Reading the interface of a minibinder for ribosomal protein uL10

The target, large ribosomal subunit protein uL10 from Paraburkholderia xenovorans: MPLNKESKQAVVAEVAAQVAKAQTVVLAEYRGIAVGDLTKLRAKAREQQVYLRVLKNTLARRAVEGTPFAPLAEQMTGPLIYGISEDAIAAAKVVNDFGKTNDKLIIKAGSYEGKVMDKAGVQALANIPSREELLSKLLYVMQAPVSGFARALAALAEKKQGEETAA

The starting minibinder, 69 residues long: HTSHREVRVMRELESLYDQFIAASEEFDRTARAVARSGSMSRREERRLLRLQRLLLRIKARIAQVMAEN

Predicted structure:
Amino acid sequence: MPLNKESKQAVVAEVAAQVAKAQTVVLAEYRGIAVGDLTKLRAKAREQQVYLRVLKNTLARRAVEGTPFAPLAEQMTGPLIYGISEDAIAAAKVVNDFGKTNDKLIIKAGSYEGKVMDKAGVQALANIPSREELLSKLLYVMQAPVSGFARALAALAEKKQGEETAA
Amino acid sequence: HTSHREVRVMRELESLYDQFIAASEEFDRTARAVARSGSMSRREERRLLRLQRLLLRIKARIAQVMAEN
Repeated sequence: MPLNKESKQAVVAEVAAQVAKAQTVVLAEYRGIAVGDLTKLRAKAREQQVYLRVLKNTLARRAVEGTPFAPLAEQMTGPLIYGISEDAIAAAKVVNDFGKTNDKLIIKAGSYEGKVMDKAGVQALANIPSREELLSKLLYVMQAPVSGFARALAALAEKKQGEETAA
Repeated sequence: HTSHREVRVMRELESLYDQFIAASEEFDRTARAVARSGSMSRREERRLLRLQRLLLRIKARIAQVMAEN
């Protein structure tokens, strides 16, 4: 049933309220996605506090007017699903992770810190490592010895010693 | 919730990690070249010293960022 003028205005107001508190907005193409898969995506979005909604692009453009997300309006073409989150990463991560297992959900664009991002930029935001993963990498760095000349001299000495004993 | 500040910190730490790995690999390549030739040129010596100082600066910066956050 098509929305009347009052219902369209209510949708714009609702989305604008979400956008006003958001750090990140993500757009994804969803043509051909199964209803059951869309239900799963909506469930994952709820778990991560991501506002997820299929919107008419004209309503979405109105909702972002006057906000840092306004430049994203140029990307609002074709049938899109919108992910909006207060968490800097969550909207990008929910959409990106679901798209790994469903080829019908394809990231088109996003906006973070007032900058429009393409698919690669949204994926980079989504893939920022967890605190645990990052800590593991940094522990490796901090444990690595930095005895550069000693290591170089030891390598040279090992080669010379090996040549003498082999002879 | 992940904030802007947290995103910036995590991005900086990941960039420092990548820089450390790249510098370490260049150091190791140079050290292996020295071992193969059996000698160390002045150019190779300067490169190894420069890379050692860089690696120490990266570790210090990582420690500083972690301590501040």

The site is an extended, mostly helical surface. The binder's N-terminal end lies by the target's Gln23, Asp87 and Tyr112. Its two helices then follow a largely hydrophobic stretch of the target from Ile128 to Leu156, bordered by charged residues such as Lys137 and Arg151.

Every structure and binding effect described here is computed, not measured. Each variant is built from and compared with the parent, the best design so far, and its replacements carry forward only if it comes out ahead.

1. Phe20 to Leu and Asp28 to Gln. The binder's Phe20 rests against the target's Val141 and Ala144, and Asp28 forms a salt bridge with target Arg151. Predicted affinity sinks far below the parent's, and no reliable bound structure emerges. A smaller hydrophobic side chain, the lost charge or both could be responsible.

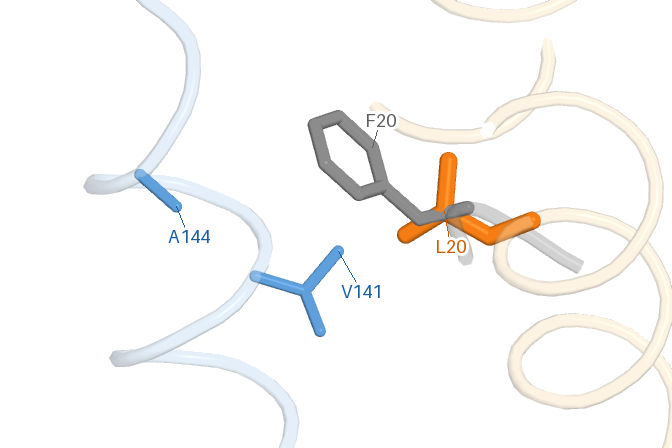
Phe20 to Leu, with the old side chain in gray, the new one in orange, and target Val141 and Ala144 in blue. These views use one predicted model apiece and draw its polar contacts as dashes; the description keeps to bonds found in a majority of the models.

2. Arg11 to Phe and Lys59 to Ile. Arg11 touches target Ile128, while Lys59 lies across target Val141, Met142 and Val146 and hydrogen-bonds to the Ala144 backbone. Computed binding goes down sharply, leaving the binder's placement uncertain. Isoleucine has no side-chain donor to replace lysine's, which may be part of the cost.

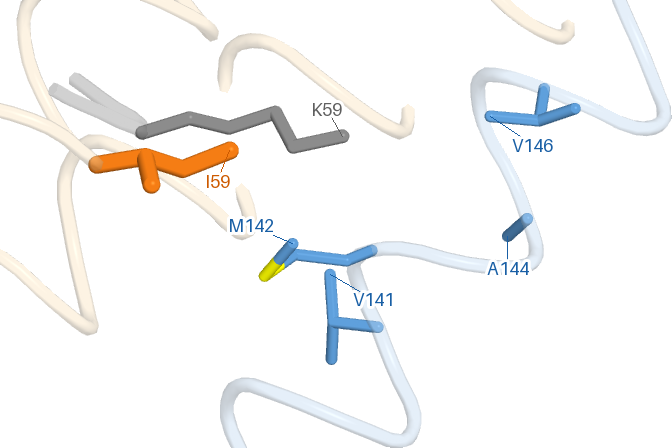
Lys59 to Ile beside target Val141, Met142, Ala144 and Val146.

3. Thr2 to Tyr and Gln52 to Ser. Thr2 hydrogen-bonds with target Gln23, Asp87 and Ala88 and touches Ile89; Gln52 meets target Gly148. The modelled grip is looser than before. The new contacts are unresolved, but a bulky ring might disturb the close backbone pairing around position 2.

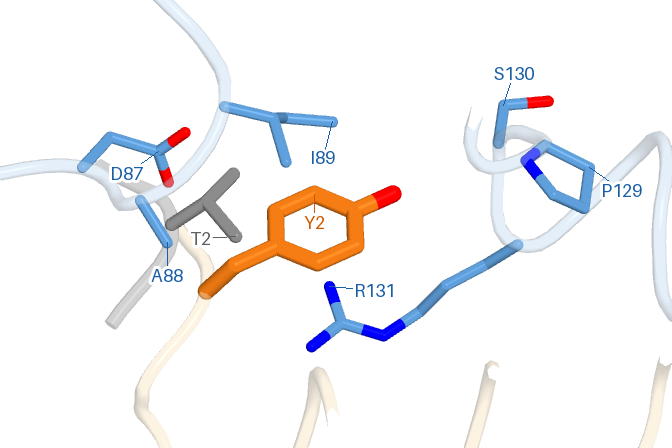
Thr2 to Tyr near target Asp87, Ala88, Ile89 and Arg131.

4. Phe20 to Arg and Arg36 to Thr. Phe20 covers target Val141 and Ala144, whereas Arg36 only grazes target Lys159. With both replacements, the binder is expected to hold far more loosely than the parent. There is no dependable structure, though pressing a charge against a nonpolar patch is a likely penalty.

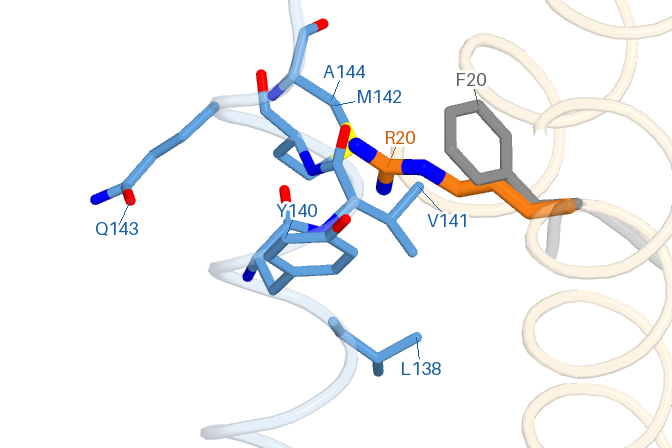
Phe20 to Arg, overlaid on the parent's pose, with target Leu138, Val141 and Ala144.

5. His4 to Ile and Arg11 to Lys. His4 hydrogen-bonds to target Gln23 and Tyr112 and leans on Glu113; Arg11 contacts target Ile128. The variant is predicted to bind about as well as the parent, which stays. Ile4 bonds to both partners through its backbone and Lys11 still reaches Ile128, so the substitutes seem to do similar jobs.

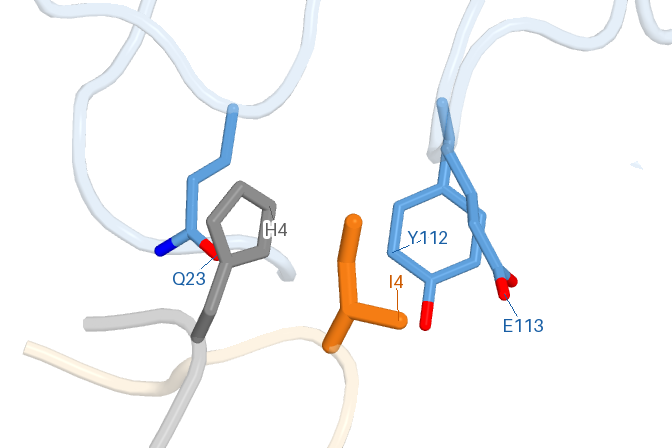
His4 to Ile among target Gln23, Tyr112 and Glu113.

6. Glu6 to Arg and Phe20 to Met. Glu6 pairs with target Arg131, and Phe20 sits on target Val141 and Ala144. Computed affinity falls far below the parent's, with no convincing bound arrangement. Arg6 may repel its positive neighbor on the target, and flexible methionine may stand in poorly for a flat ring.

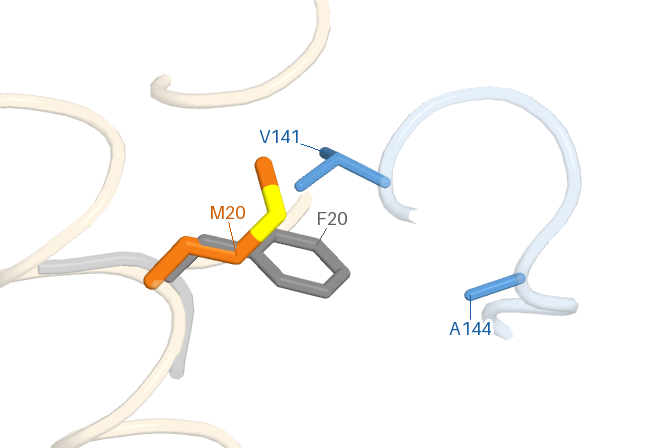
Phe20 to Met, overlaid on the parent's pose, with target Val141 and Ala144.

7. Phe27 to Trp and Glu45 to Val. Phe27 lies against target Gly148 and Arg151, and Glu45 against target Phe149. Predicted binding stays about level, so neither is kept. Trp27 touches Gly148 and Phe149, while Val45 makes no lasting contact and Ala31 leaves target Ala152. Gains and losses may cancel.

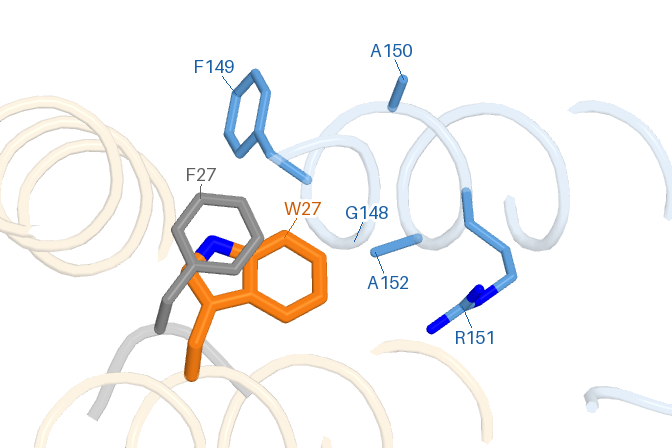
Phe27 to Trp beside target Gly148, Phe149 and Arg151.

8. Tyr17 to Trp and Ile21 to Asn. Tyr17 contacts target Lys137 and Val141, and Ile21, a helical turn along, contacts target Tyr140. The predicted grip loosens, and the binder cannot be placed with confidence. Tryptophan may be too large here, or polar asparagine may cover Tyr140 less well.

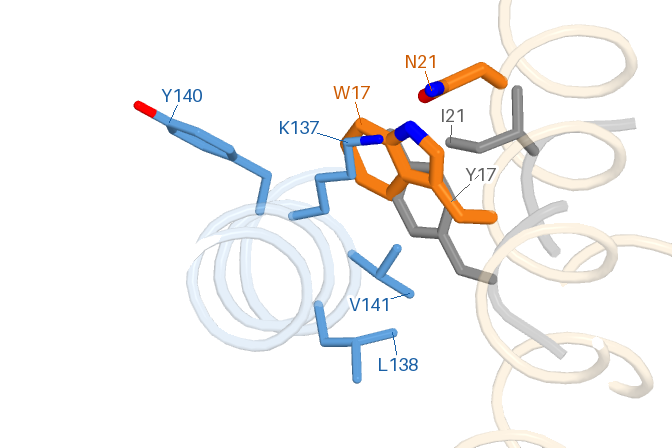
Tyr17 to Trp and Ile21 to Asn facing target Lys137, Tyr140 and Val141.

9. Arg11 to Tyr and Glu14 to Met. Arg11 meets target Ile128; Glu14 touches target Pro129 and forms a salt bridge with Lys137. Once these are made, the binder is expected to hold less tightly than the parent. Without a trustworthy structure the cause is open, though a rigid ring might fit position 11 poorly.

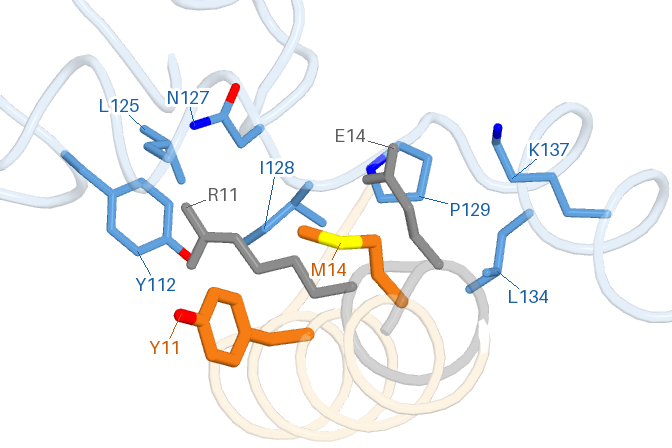
Arg11 to Tyr and Glu14 to Met near target Ile128, Pro129 and Lys137.

10. Arg11 to Tyr and Leu55 to Phe. The old side chains rest on target Ile128 and Val146, respectively. This is a worse binder than the parent in the prediction, again with uncertain contacts. Tyr11 is shared with the previous variant and is the natural suspect, but its effect is not isolated.

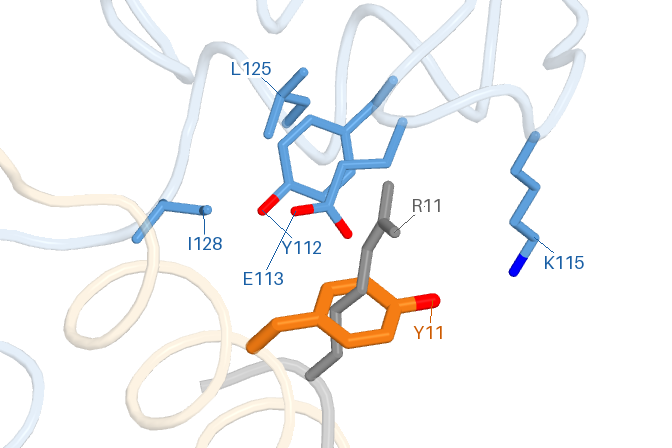
Arg11 to Tyr near target Tyr112, Leu125 and Ile128.

11. Leu48 to Ile and Lys59 to Tyr. Leu48 just brushes target Phe149 and Ala152; Lys59 spans target Val141, Met142 and Val146 and bonds to the Ala144 backbone. Predicted affinity drops far below the parent's, and the complex is poorly defined. Tyrosine probably cannot reproduce lysine's slender reach to the target backbone.

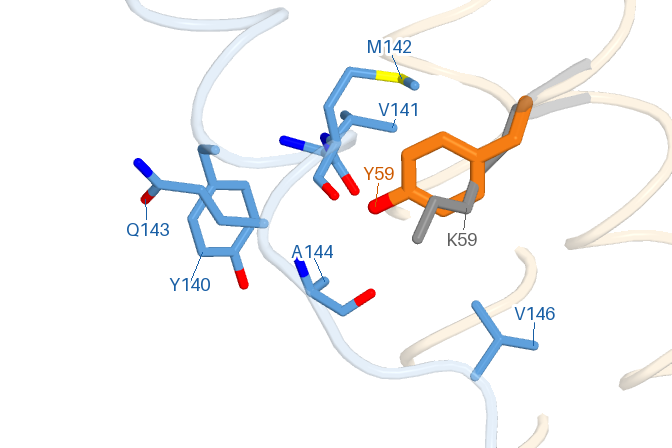
Lys59 to Tyr, overlaid on the parent's pose, with target Val141, Met142, Ala144 and Val146.

12. Glu14 to Leu and Leu55 to Met. Glu14 contacts target Pro129 and pairs with Lys137, while Leu55 meets target Val146. Computed binding goes up, and this variant becomes the parent. Leu14 keeps Pro129 without the salt bridge, and Met55 keeps Val146. Farther away, the binder's Met40 shifts from target Phe149 to Leu153 and Leu156, and its Phe27 leaves target Arg151. A nonpolar side chain may suit the proline ring better, although either replacement could account for the gain.

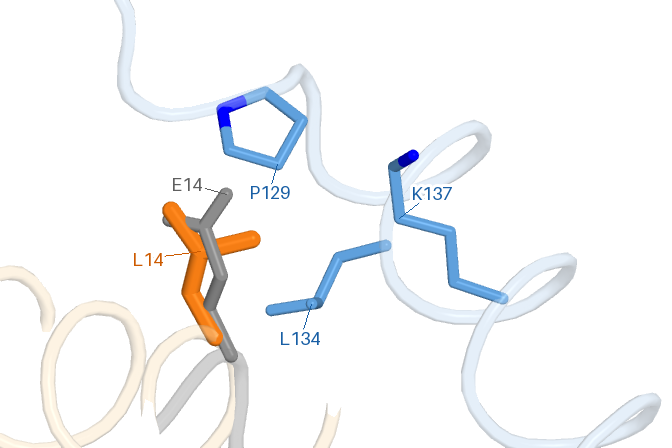
Glu14 to Leu beside target Pro129, Leu134 and Lys137.

13. His4 to Ser and Phe27 to Asp. In the new parent, His4 bonds to target Tyr112 and touches Glu113, and Phe27 lies on target Gly148 and Phe149. The modelled grip is far tighter than before, and both replacements carry forward. Ser4 hydrogen-bonds to target Gln23 and Tyr112. Asp27 bonds to the Gly148 backbone and joins Asp28 in pairing with target Arg151, while the binder's Ala31, Val34 and Met40 gain packing nearby. Small polar groups appear to satisfy partners that the rings left unused, though the credit cannot be divided between them.

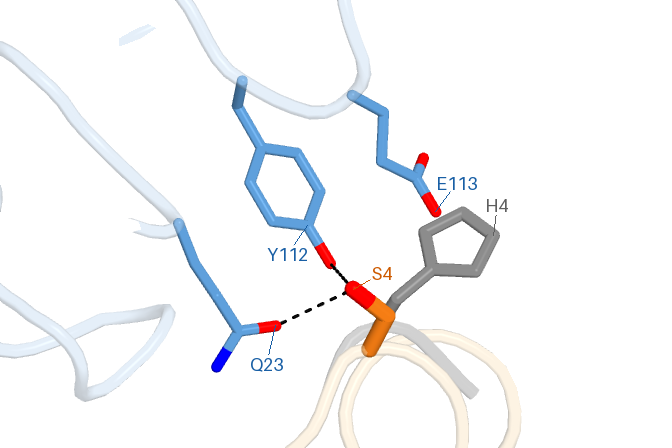
His4 to Ser among target Gln23, Tyr112 and Glu113.

14. Ser37 to His and Leu49 to Tyr. Ser37 skims target Lys159, and Leu49 rests on target Phe149. With these changes, the binder is expected to hold about as tightly as the parent, which is retained. His37 and Tyr49 only graze those same residues, suggesting that this edge of the interface is forgiving.

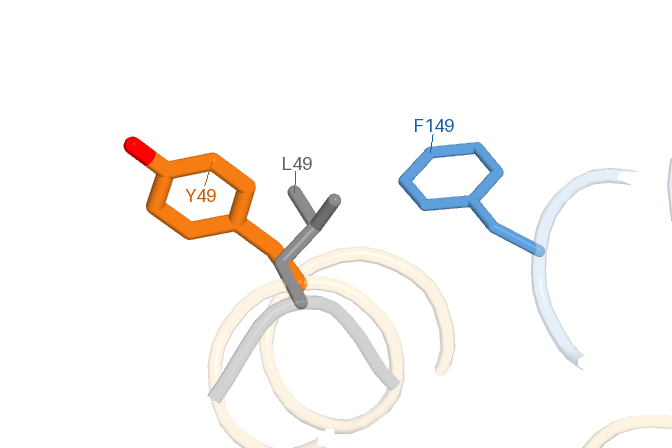
Leu49 to Tyr next to target Phe149.

15. Phe20 to Val and Ala31 to Phe. Phe20 covers target Val141 and Ala144, and Ala31 sits against target Gly148. The variant is predicted to be a poorer binder than the parent. Val20 retains Val141 but not Ala144, Phe31 lies on target Arg151 and Ala152, and Lys59 moves a hydrogen bond from the backbone of target Met142 to that of Val141. Valine may underfill its patch, or the new ring may crowd a close approach.

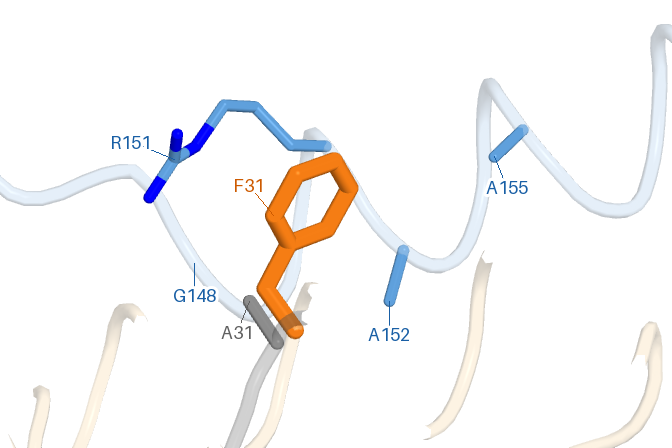
Ala31 to Phe near target Gly148, Arg151 and Ala152.

16. Ser3 to Val and Arg11 to Leu. Ser3 lightly touches target Gln23 and Ala88; Arg11 lies on target Ile128. Computed affinity sinks far below the parent's. Leu11 still meets Ile128, but His1 loses target Asp87, and Thr2 loses its backbone bonds to target Gln23 and Asp87. An unsettled N-terminal loop is a plausible cause, whichever replacement triggers it.

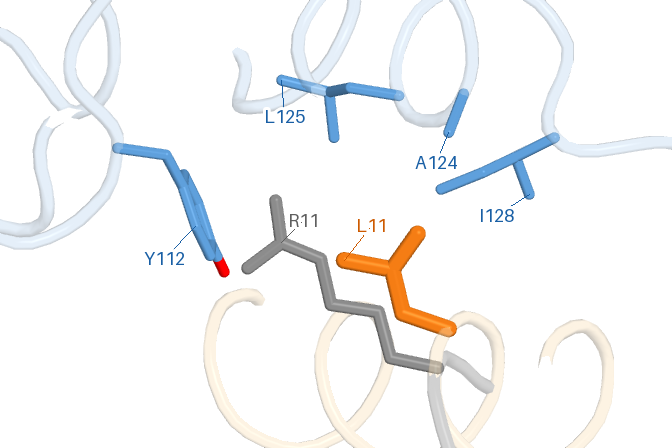
Arg11 to Leu near target Tyr112, Leu125 and Ile128.

17. Thr2 to Tyr and Arg5 to Lys. Thr2 bonds with target Gln23, Asp87 and Ala88, while Arg5 has no consistent partner. Predicted binding goes down. Tyr2 lies against target Ile89 and Arg131, but of the old hydrogen bonds it keeps only the one from its backbone to Asp87. The binder's Met66 also leaves target Leu138. Extra packing by the ring apparently does not repay these losses.

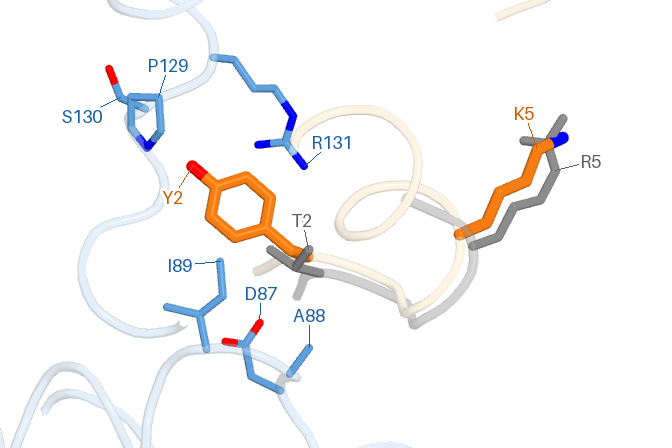
Thr2 to Tyr and Arg5 to Lys with target Asp87, Ala88, Ile89 and Arg131.

18. Leu14 to Val and Ala35 to Val. Leu14 contacts target Pro129, and Ala35 scarcely reaches target Ala155. The modelled grip is about the same, so the parent stands. Val14 keeps Pro129 and Val35 settles on Ala155, while Leu48 loses target Gly148. A shorter hydrophobic side chain seems adequate at position 14.

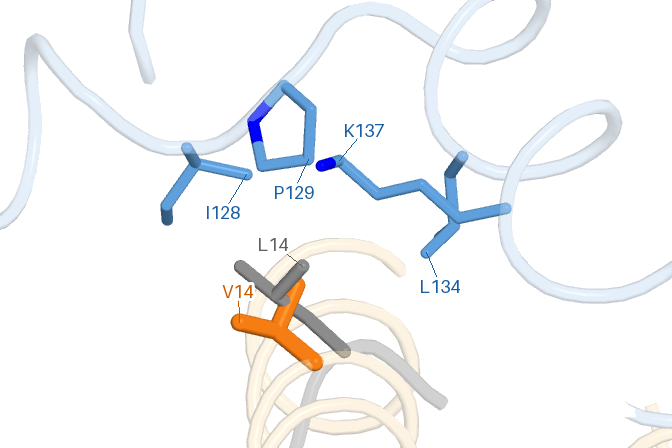
Leu14 to Val beside target Ile128, Pro129 and Lys137.

19. Arg32 to Glu and Glu45 to Met. Arg32 makes no stable contact, and Glu45 only brushes target Phe149. Once both are replaced, the binder is expected to hold about as tightly as the parent, and neither is adopted. The new side chains are just as peripheral, which probably explains why the altered charges matter little.

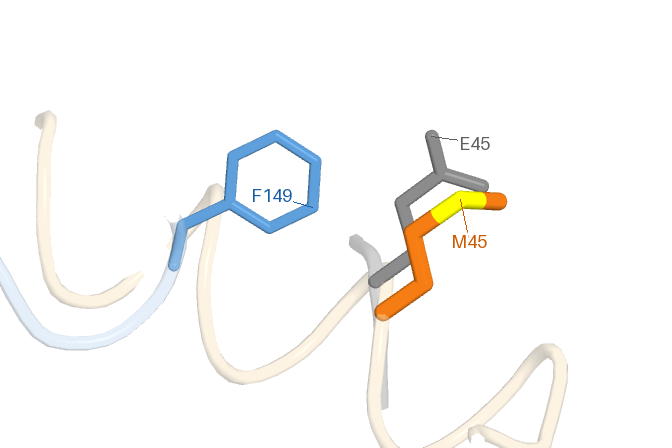
Glu45 to Met next to target Phe149.

The best design is variant 13, which carries His4 to Ser, Glu14 to Leu, Phe27 to Asp and Leu55 to Met and is predicted to bind far better than the start.

Its sequence: HTSSREVRVMRELLSLYDQFIAASEEDDRTARAVARSGSMSRREERRLLRLQRLMLRIKARIAQVMAEN

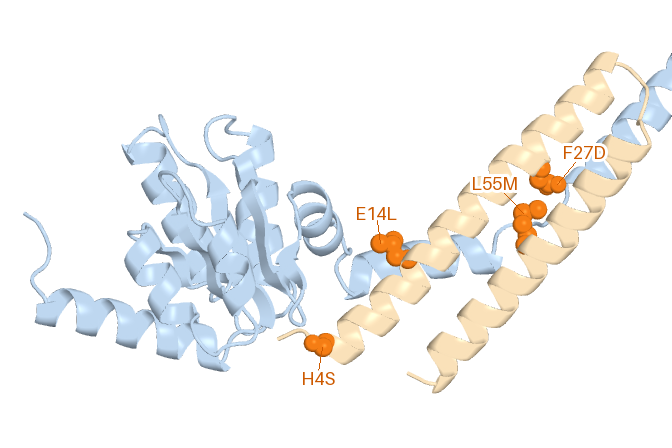
The final complex, with the target in pale blue, the binder in pale orange and the side chains that differ from the start as orange spheres.

The predictions favor a hydrophobic center held between polar anchors. At one end, small hydroxyl-bearing Thr2 and Ser4 hydrogen-bond to the target around Gln23, Asp87 and Tyr112. Toward the other, acidic Asp27 and Asp28 meet target Arg151. In between, the favored binder has an aliphatic residue at 14 against target Pro129, Tyr17 and Phe20 on target Val141, Ile21 on target Tyr140, Met55 on target Val146, and Lys59 reaching the target backbone. A long, basic side chain appears to suit position 11.

Because replacements come in pairs, the warnings rest on recurring patterns. Predicted binding falls in every variant that replaces Phe20 or Lys59, puts tyrosine at 2, or puts an aromatic residue or leucine at 11. Binder positions 32, 35, 37, 45 and 49 look more tolerant, but the variants that change them bring no predicted gain.